Interviewer: The target is a RelE/ParE family toxin from a type II toxin-antitoxin system of Phaeodactylibacter.

Its sequence: MVKKYKVRITPKARQDLSQIVQYLRRSESNTVATNVKRGIMEAIGRLETYPESHEAFKEISTEQVVFRRMLKWEYKIVYTVDKEELVVLVVKIYHSHQRQEEIIDELKS

The starting antibody Fv: VH: QVQLQQPGSELVRPGASVKLSCKASGYTFTDSYVHWVKQRPGQGLEWIGNIFPGSDDINYNEKFKRKATLTVDTSSNTAYMELSSLTSEDSAVYFCTVRSFHYWGQGTSVTVSS VL: DVVMTQTPLSLPVSLGDQASISCRSSQSHQLYNRLGIVHWYLQKPGQSPKLLIYKVSNRASGVPDRFSGSGSGTDFTLKISRVEAEDLGVYFCSQTLFTPITFGGGTKLEIK

Predicted structure:
Amino acid sequence: MVKKYKVRITPKARQDLSQIVQYLRRSESNTVATNVKRGIMEAIGRLETYPESHEAFKEISTEQVVFRRMLKWEYKIVYTVDKEELVVLVVKIYHSHQRQEEIIDELKS
Amino acid sequence: QVQLQQPGSELVRPGASVKLSCKASGYTFTDSYVHWVKQRPGQGLEWIGNIFPGSDDINYNEKFKRKATLTVDTSSNTAYMELSSLTSEDSAVYFCTVRSFHYWGQGTSVTVSS
Amino acid sequence: DVVMTQTPLSLPVSLGDQASISCRSSQSHQLYNRLGIVHWYLQKPGQSPKLLIYKVSNRASGVPDRFSGSGSGTDFTLKISRVEAEDLGVYFCSQTLFTPITFGGGTKLEIK
């Protein structure tokens, strides 16, 4: 039986998404911004099943808490899975062009 | 109603081994880590390790890696911890706990005595 | 290993008093504050520990609302708004982020 997870998004990750959308409205169009927001939210929603299928983000993980990264277009979505409480928590959303070391430093600070 | 049944006490000789049991009921055994915790008299709590039944996910506190072996029997919903090469330092109460520490067994008091 | 340092070691109170117990982690948990990986337990003599507060501030099932938890970073607090006789015992905190999982040394809540 496939386990169904409750997917939650932290206030920081919601802010990340808002900033992405705001940037796209200024640099592209309202239509592009809306489509990107919808696509990211749909990808996050799909984490309710098989959330452990995406690549582990080992640089910020511990043996007790594994973070994972999902790619949607040029955006990376960082989340963790509590397989006992059946909760997925999205903690960061960022564009792939940002340096990985900067993201790691931010997440660890 | 989640329940964890542990034997009340075990009396063992130094150098021997003992296998402690933790029989679970009231939840799906393969959905939760089983943790093992040691408490010596008048002292705090030490985490020994955990095991996720039905998977290869077993984690040990390095202090106990050569002392404790964690196993499960999913057909009987029972978790086991074997303690080897017993010394007086192993005399303690040993708890099992599940569902992210929400439910605890009553503990097994192990006494290592010549 | 992450050390969880509890203060005070002993907390004498009168029934009805407010009590406050502190737990400090030896490592920063800023990323993991979002995860709430610090928990609180009560152990009475001859009994197993009982979970009171999980993930910093969530009360476990059946725990009275006079118990509350807070904190972030390295500093975490358990408060009891009005101590009752059933609240006496030893309180422990724990962290579940790093292996090994570690517990604080305990705070004995006792009558003056």

Where does the antibody sit?

Designer: It spans the toxin's charged K83–E85 loop, the T62–V65 loop, and a hydrophobic patch around F67 and L107. Numbering is sequential along each chain; antibody residues carry VH or VL, and the rest are the target's. All structures and outcomes here are computed, and would take experiments to confirm.

Interviewer: Each round builds on the best design so far, the parent. Is VL T99Y expected to increase affinity?

Designer: No, a decrease is expected. This CDR-L3 threonine hydrogen-bonds to E63 and Q64. With tyrosine, the complex cannot be modelled reliably, so I can only infer that the ring is too bulky there.

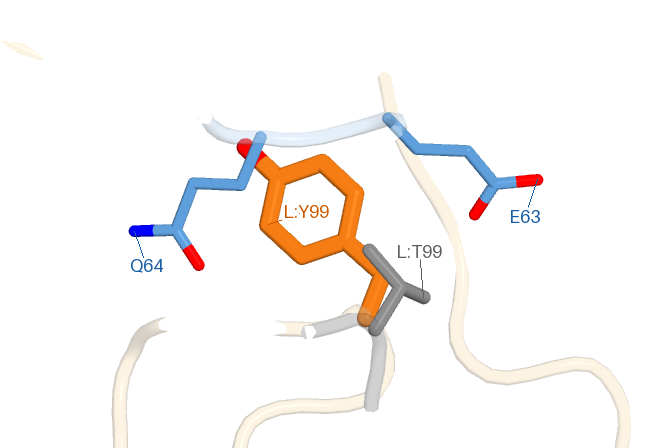
VL T99Y beside E63 and Q64, with the old side chain gray, the new one orange and target residues blue. The close-ups each come from a single predicted structure, whose polar contacts are dashed; the text counts only contacts that most of the models share.

Interviewer: How does VH D31E affect affinity?

Designer: It has no discernible predicted effect, so the parent stays. Either acid at this CDR-H1 position forms a salt bridge with K3, suggesting that exact length matters little.

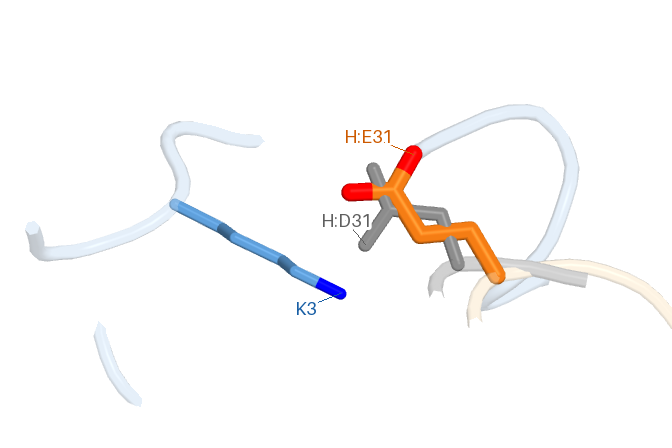
VH D31E with target K3.

Interviewer: Do VH Y33R and VL T99I together give stronger binding than the parent?

Designer: No, predicted binding weakens. The CDR-H1 tyrosine lies against K83 and E84, and isoleucine lacks the threonine hydroxyl that suits E63 and Q64. The variant's placement is uncertain, and I cannot apportion the loss.

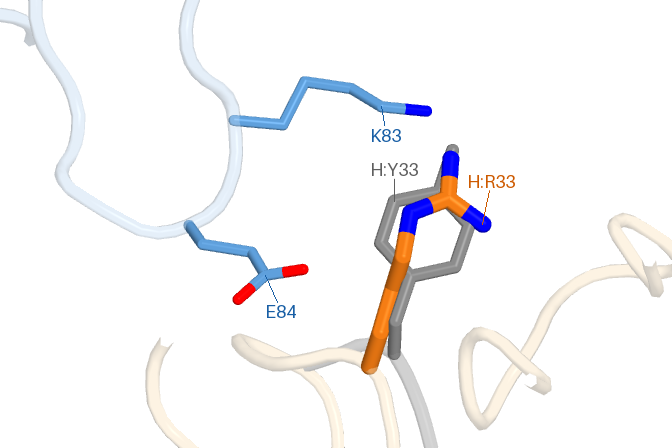
VH Y33R with target K83 and E84.

Interviewer: Does VL L35M strengthen binding?

Designer: No, computed binding gets weaker. This CDR-L1 leucine rests on F67, while methionine yields no dependable bound structure. Both are hydrophobic, so leucine's branched shape may matter.

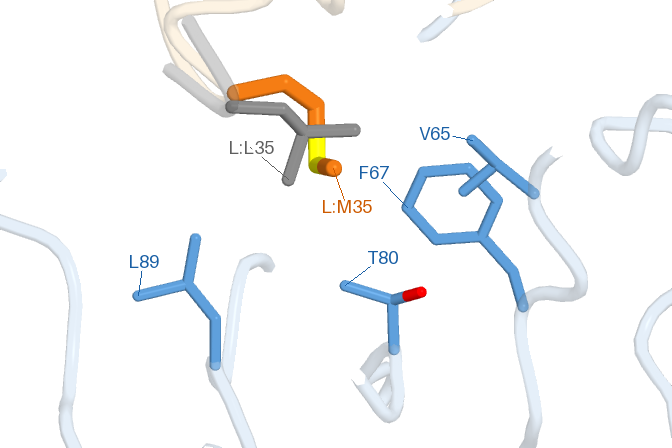
VL L35M among target V65, F67, T80 and L89.

Interviewer: Would you estimate that VL H29N strengthens, weakens or preserves binding?

Designer: Strengthens, by this estimate, making it the new parent. The CDR-L1 histidine has no lasting contact, whereas asparagine settles against K108 and S109. VL L31 also gains I60, though VL R34 nears the like-charged K92. The smaller residue may fit the target's C-terminal end better.

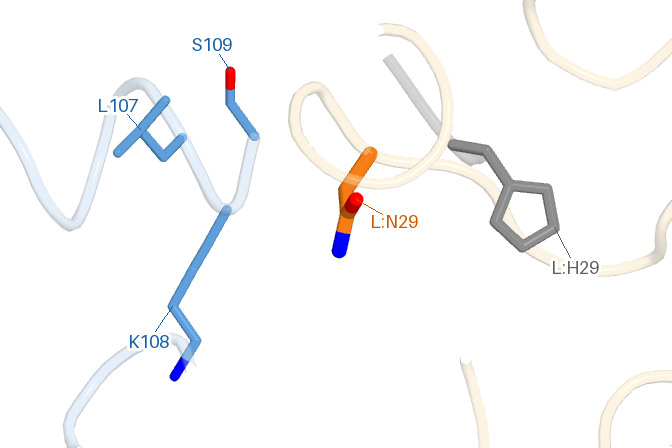
VL H29N near target L107, K108 and S109, with the old binder overlaid on the new pose.

Interviewer: Is binding preserved with VL L97F?

Designer: Preserved and greatly improved, the prediction says, so it carries forward. This CDR-L3 position keeps its backbone hydrogen bond to T62 and its packing against T62 and V65, and the ring now reaches F67. That aromatic contact plausibly outweighs a lost backbone hydrogen bond between VH S100 and E84. VL R34 also leaves K92's vicinity.

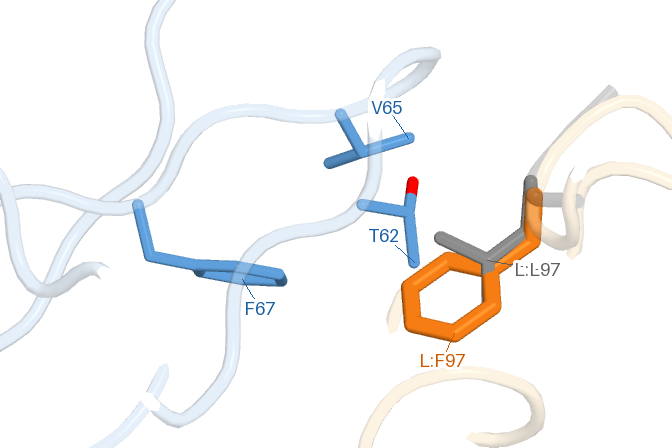
VL L97F with target T62, V65 and F67.

Interviewer: Is VL F97V expected to raise affinity?

Designer: No, a large decrease is expected. Valine keeps the backbone bond and the V65 contact but stops packing against T62 and F67, and small gains elsewhere don't compensate. The order of phenylalanine, leucine, then valine suggests that this spot rewards hydrophobic reach.

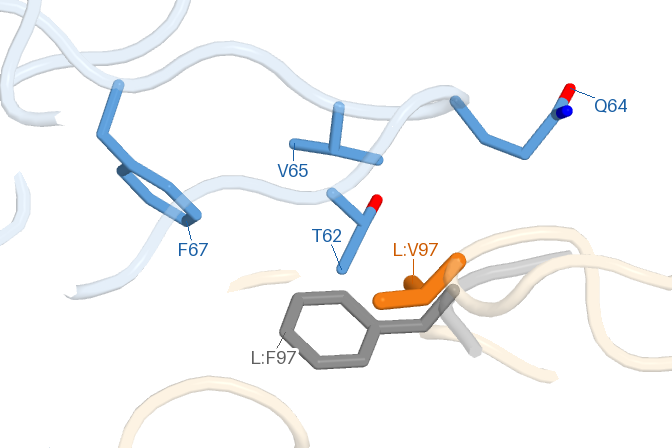
VL F97V with target T62, Q64, V65 and F67.

Interviewer: Evaluate VH H102R combined with VL T99S.

Designer: Predicted affinity increases, and both join the parent. In CDR-H3, histidine only grazes E85, while the longer, positive arginine forms a salt bridge with it. Serine hydrogen-bonds to E63 and Q64, where the parent's threonine bonds only to Q64, and VL L35 picks up T80. Either mutation could be responsible.

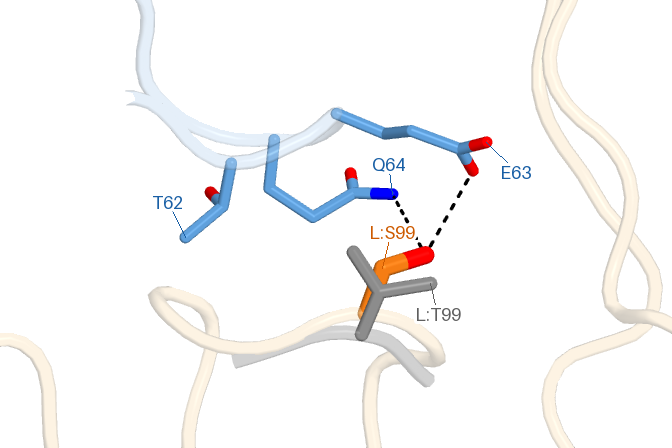
VL T99S with target T62, E63 and Q64.

Interviewer: Do VH R99H and VL L31F bring stronger binding?

Designer: No, modelled binding weakens sharply. VH position 99 merely brushes E84 either way. At VL 31, phenylalanine keeps F67 and L107 and adds V91, but loses I60 and a backbone hydrogen bond with L107. VL Q30's backbone bond to L107 and VH R102's salt bridge also go. The ring may displace CDR-L1, though this round doesn't separate the mutations.

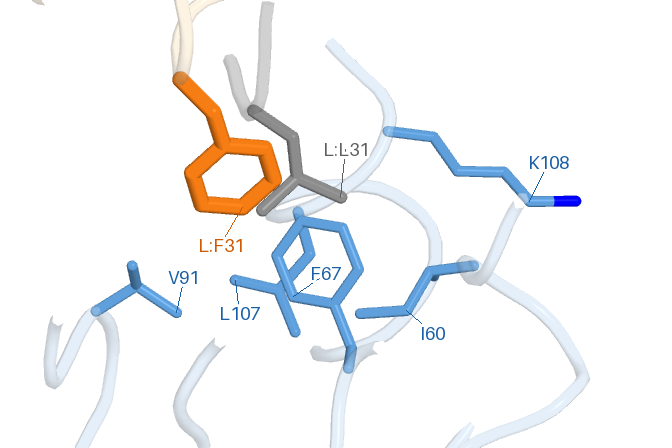
VL L31F among target I60, F67, V91, L107 and K108.

Interviewer: Does VL I101V strengthen binding?

Designer: No, predicted binding stays about the same, and isoleucine remains. Both residues lean on Q64 from CDR-L3, so the extra carbon seems dispensable.

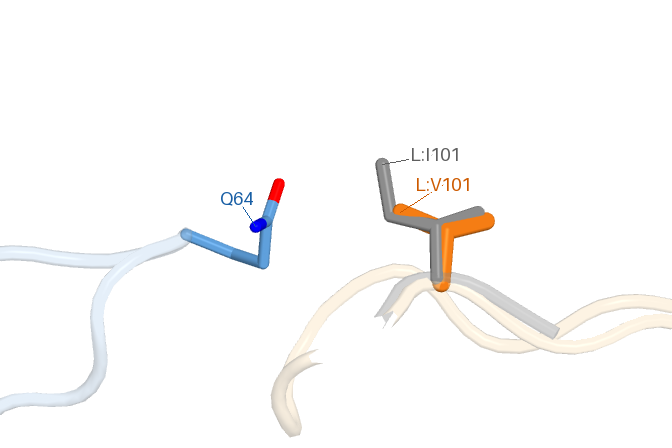
VL I101V with target Q64.

Interviewer: What is your best estimate for VH S100A?

Designer: It preserves binding, by this estimate, and isn't adopted. The CDR-H3 serine hydrogen-bonds to E84, whereas alanine only skims E84 and E85. Perhaps that bond is worth little more than the bonds to water it replaces.

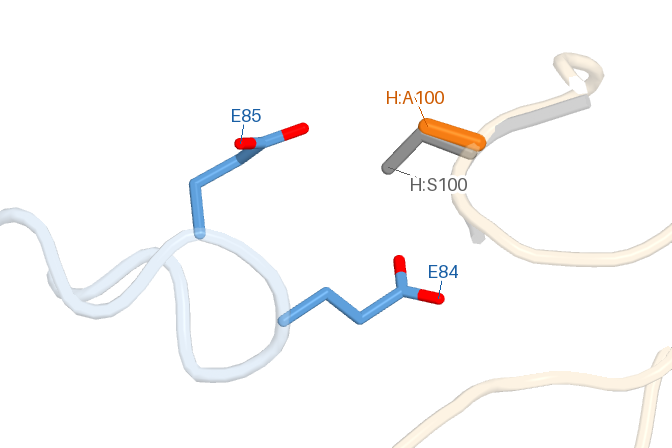
VH S100A with target E84 and E85.

Interviewer: Is binding preserved in the VL R34I variant?

Designer: Yes, essentially preserved in the prediction, so the parent stands. This CDR-L1 arginine touches K12, hydrogen-bonds to V91's backbone and pairs with E106. Isoleucine instead packs against T10 and V91, while VL L35 loses T80 and L89. Nonpolar contact apparently can substitute for the polar links.

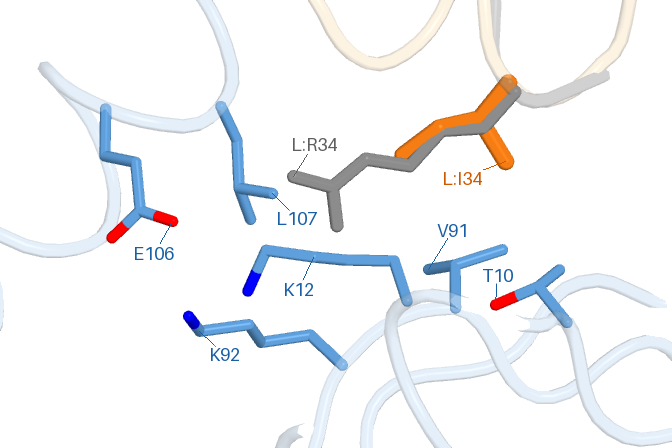
VL R34I near target T10, K12, V91 and E106.

Interviewer: Are VL N29W and VL K55R together expected to increase affinity?

Designer: No, a decrease is expected. Tryptophan keeps K108 and adds I60, but in CDR-L2 arginine fails to retain lysine's salt bridge with D82, despite having the same charge. VL L35 also loses V65. The missing bridge is a plausible cause, though neither mutation is isolated.

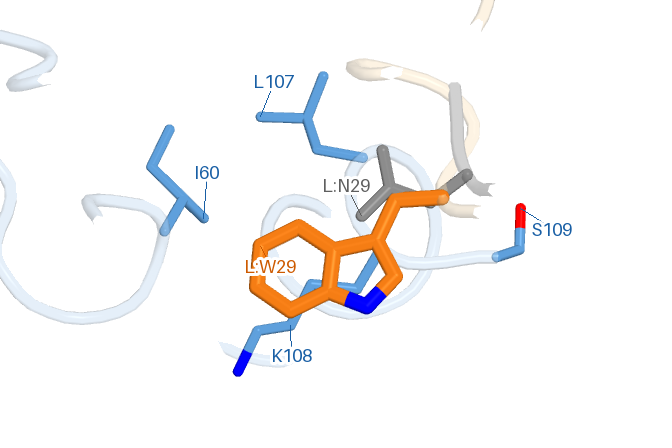
VL N29W with target I60, L107, K108 and S109.

Interviewer: What is the effect of VL Y32F with VL R34M?

Designer: Computed affinity increases, and both are kept. Neither aromatic residue at VL 32 contacts the target consistently. Methionine gives up arginine's polar bonds and lies against K12 and V91, while VL L35 loses T80. A flexible nonpolar chain may be cheaper to bury than a charge, but the contacts don't establish which mutation helps.

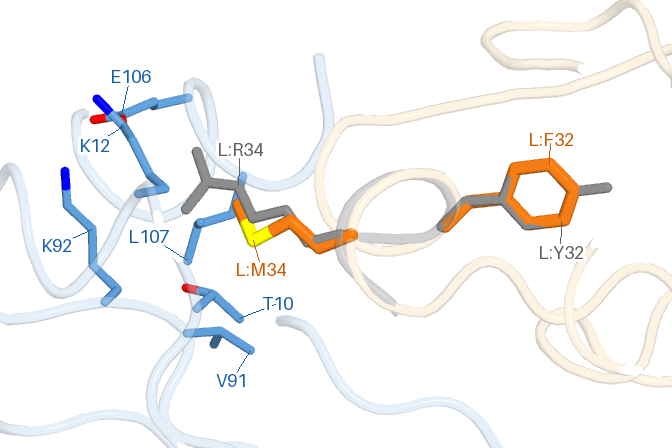
VL R34M and VL Y32F with target T10, K12, V91 and E106.

Interviewer: Do VH Y33N and VL L31K give stronger binding than this parent?

Designer: No, predicted binding weakens greatly. Asparagine trades the tyrosine's packing against K83 and E84 for another hydrogen bond to E84, and VH D57 loses its salt bridge with K83. Lysine still lies against I60, F67 and L107, putting a charge in greasy surroundings, and VL Q30 loses its backbone bond to L107. Either change could be costly.

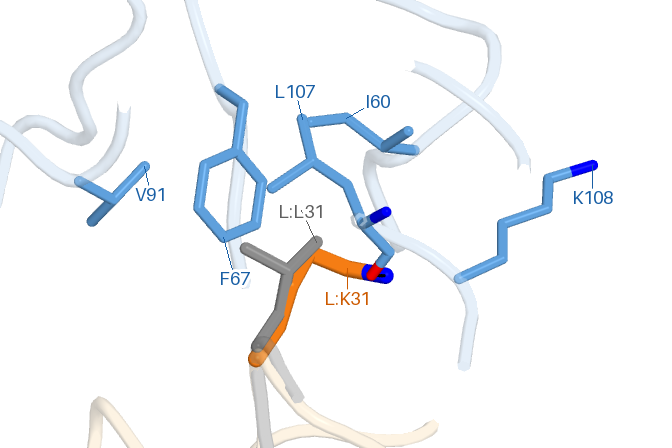
VL L31K among target I60, F67, V91, L107 and K108.

Interviewer: Does VL L35E strengthen binding?

Designer: No, modelled binding gets much weaker. Leucine nestles among V65, F67 and L89, whereas glutamate holds no stable contact, probably because that surface offers its charge no partner. VL N29 and VL Q30 also lose contacts, and gains at VL L31 and VL F32 don't make up the difference.

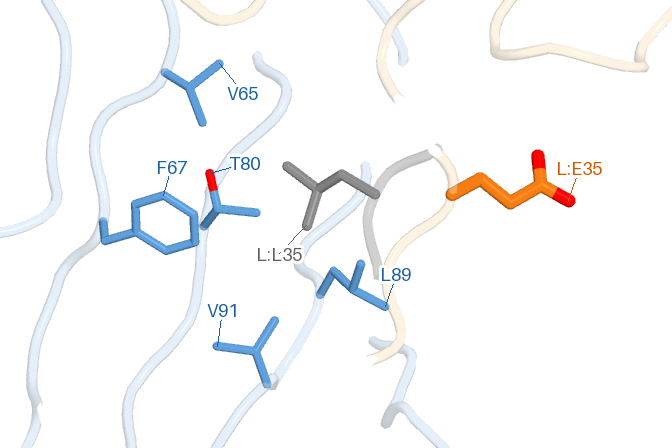
VL L35E with target V65, F67, T80, L89 and V91.

Interviewer: Would VL Q30F strengthen, weaken or preserve binding?

Designer: Preserve it, by this estimate, so glutamine stays. Backbone hydrogen bonds with L107 and S109 disappear, while the ring keeps the L107 packing and adds K12. VL M34 gains T10 and VL L35 loses L89. The exchanges seem to cancel.

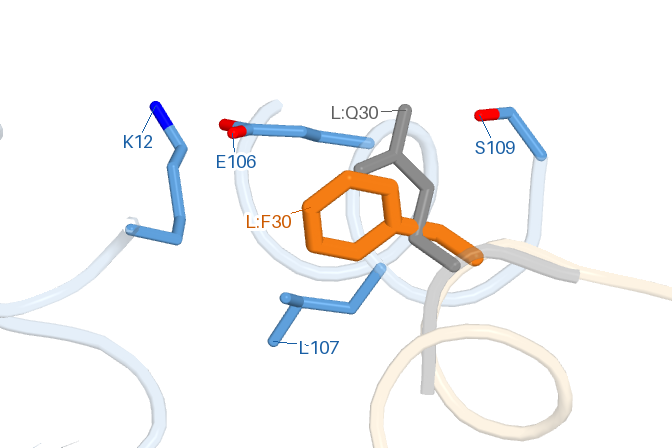
VL Q30F with target K12, E106, L107 and S109.

Interviewer: Is binding preserved with VH Y33N alone?

Designer: Yes, predicted binding is essentially preserved, and the parent is unchanged. Asparagine again swaps ring packing for a hydrogen bond to E84. VH N50 and VH N59 gain contacts with Q64 and E63 respectively, while VL S99 loses its bond to Q64. This points to VL L31K as the main cause of the earlier pair's large drop.

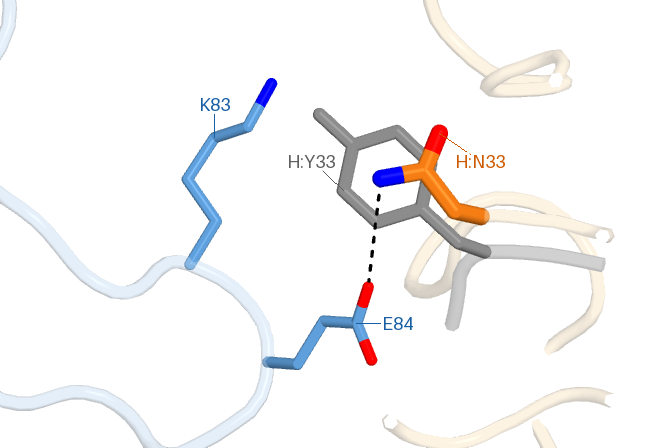
VH Y33N with target K83 and E84.

Interviewer: Which design comes out best overall?

Designer: The one carrying VH H102R with VL H29N, VL Y32F, VL R34M, VL L97F and VL T99S. It is predicted to bind far better than the start, and its interface is modelled with confidence.

Its sequence: VH: QVQLQQPGSELVRPGASVKLSCKASGYTFTDSYVHWVKQRPGQGLEWIGNIFPGSDDINYNEKFKRKATLTVDTSSNTAYMELSSLTSEDSAVYFCTVRSFRYWGQGTSVTVSS VL: DVVMTQTPLSLPVSLGDQASISCRSSQSNQLFNMLGIVHWYLQKPGQSPKLLIYKVSNRASGVPDRFSGSGSGTDFTLKISRVEAEDLGVYFCSQTFFSPITFGGGTKLEIK

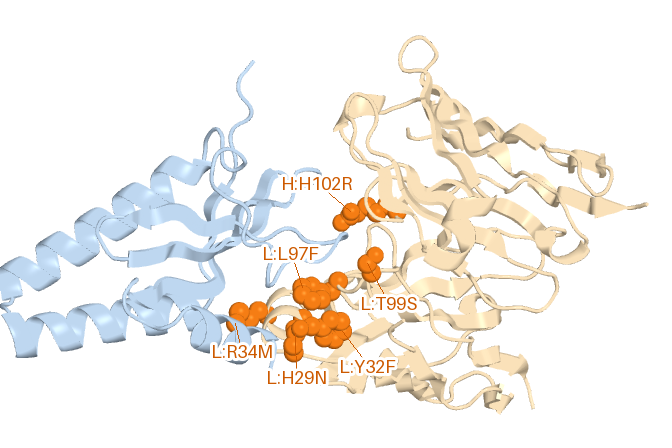
The whole final complex, with the target pale blue, the binder pale orange and side chains that differ from the start as orange spheres.

Interviewer: So what does this target want from a binder?

Designer: Above all, the predictions favor well-fitted hydrophobic side chains around F67: an aromatic ring at VL 97 and leucines at VL 31 and VL 35. Beside them, they favor asparagine at VL 29 against K108, and methionine at VL 34 as part of a pair with VL F32.

At the polar edge, they favor a small hydroxyl residue at VL 99 for E63 and Q64. The best design also matches charges, with VH R102 at E85, VH D57 at K83 and an acid at VH 31 facing K3, and keeping VL K55 looks prudent. VH 33, VH 100, VL 30 and VL 101 each tolerate a substitution without predicted gain.

The predictions argue against shrinking VL 97, putting bulk at VL 99, replacing VL L35 even with methionine, and bringing charge into the hydrophobic patch through VL 31 or VL 35.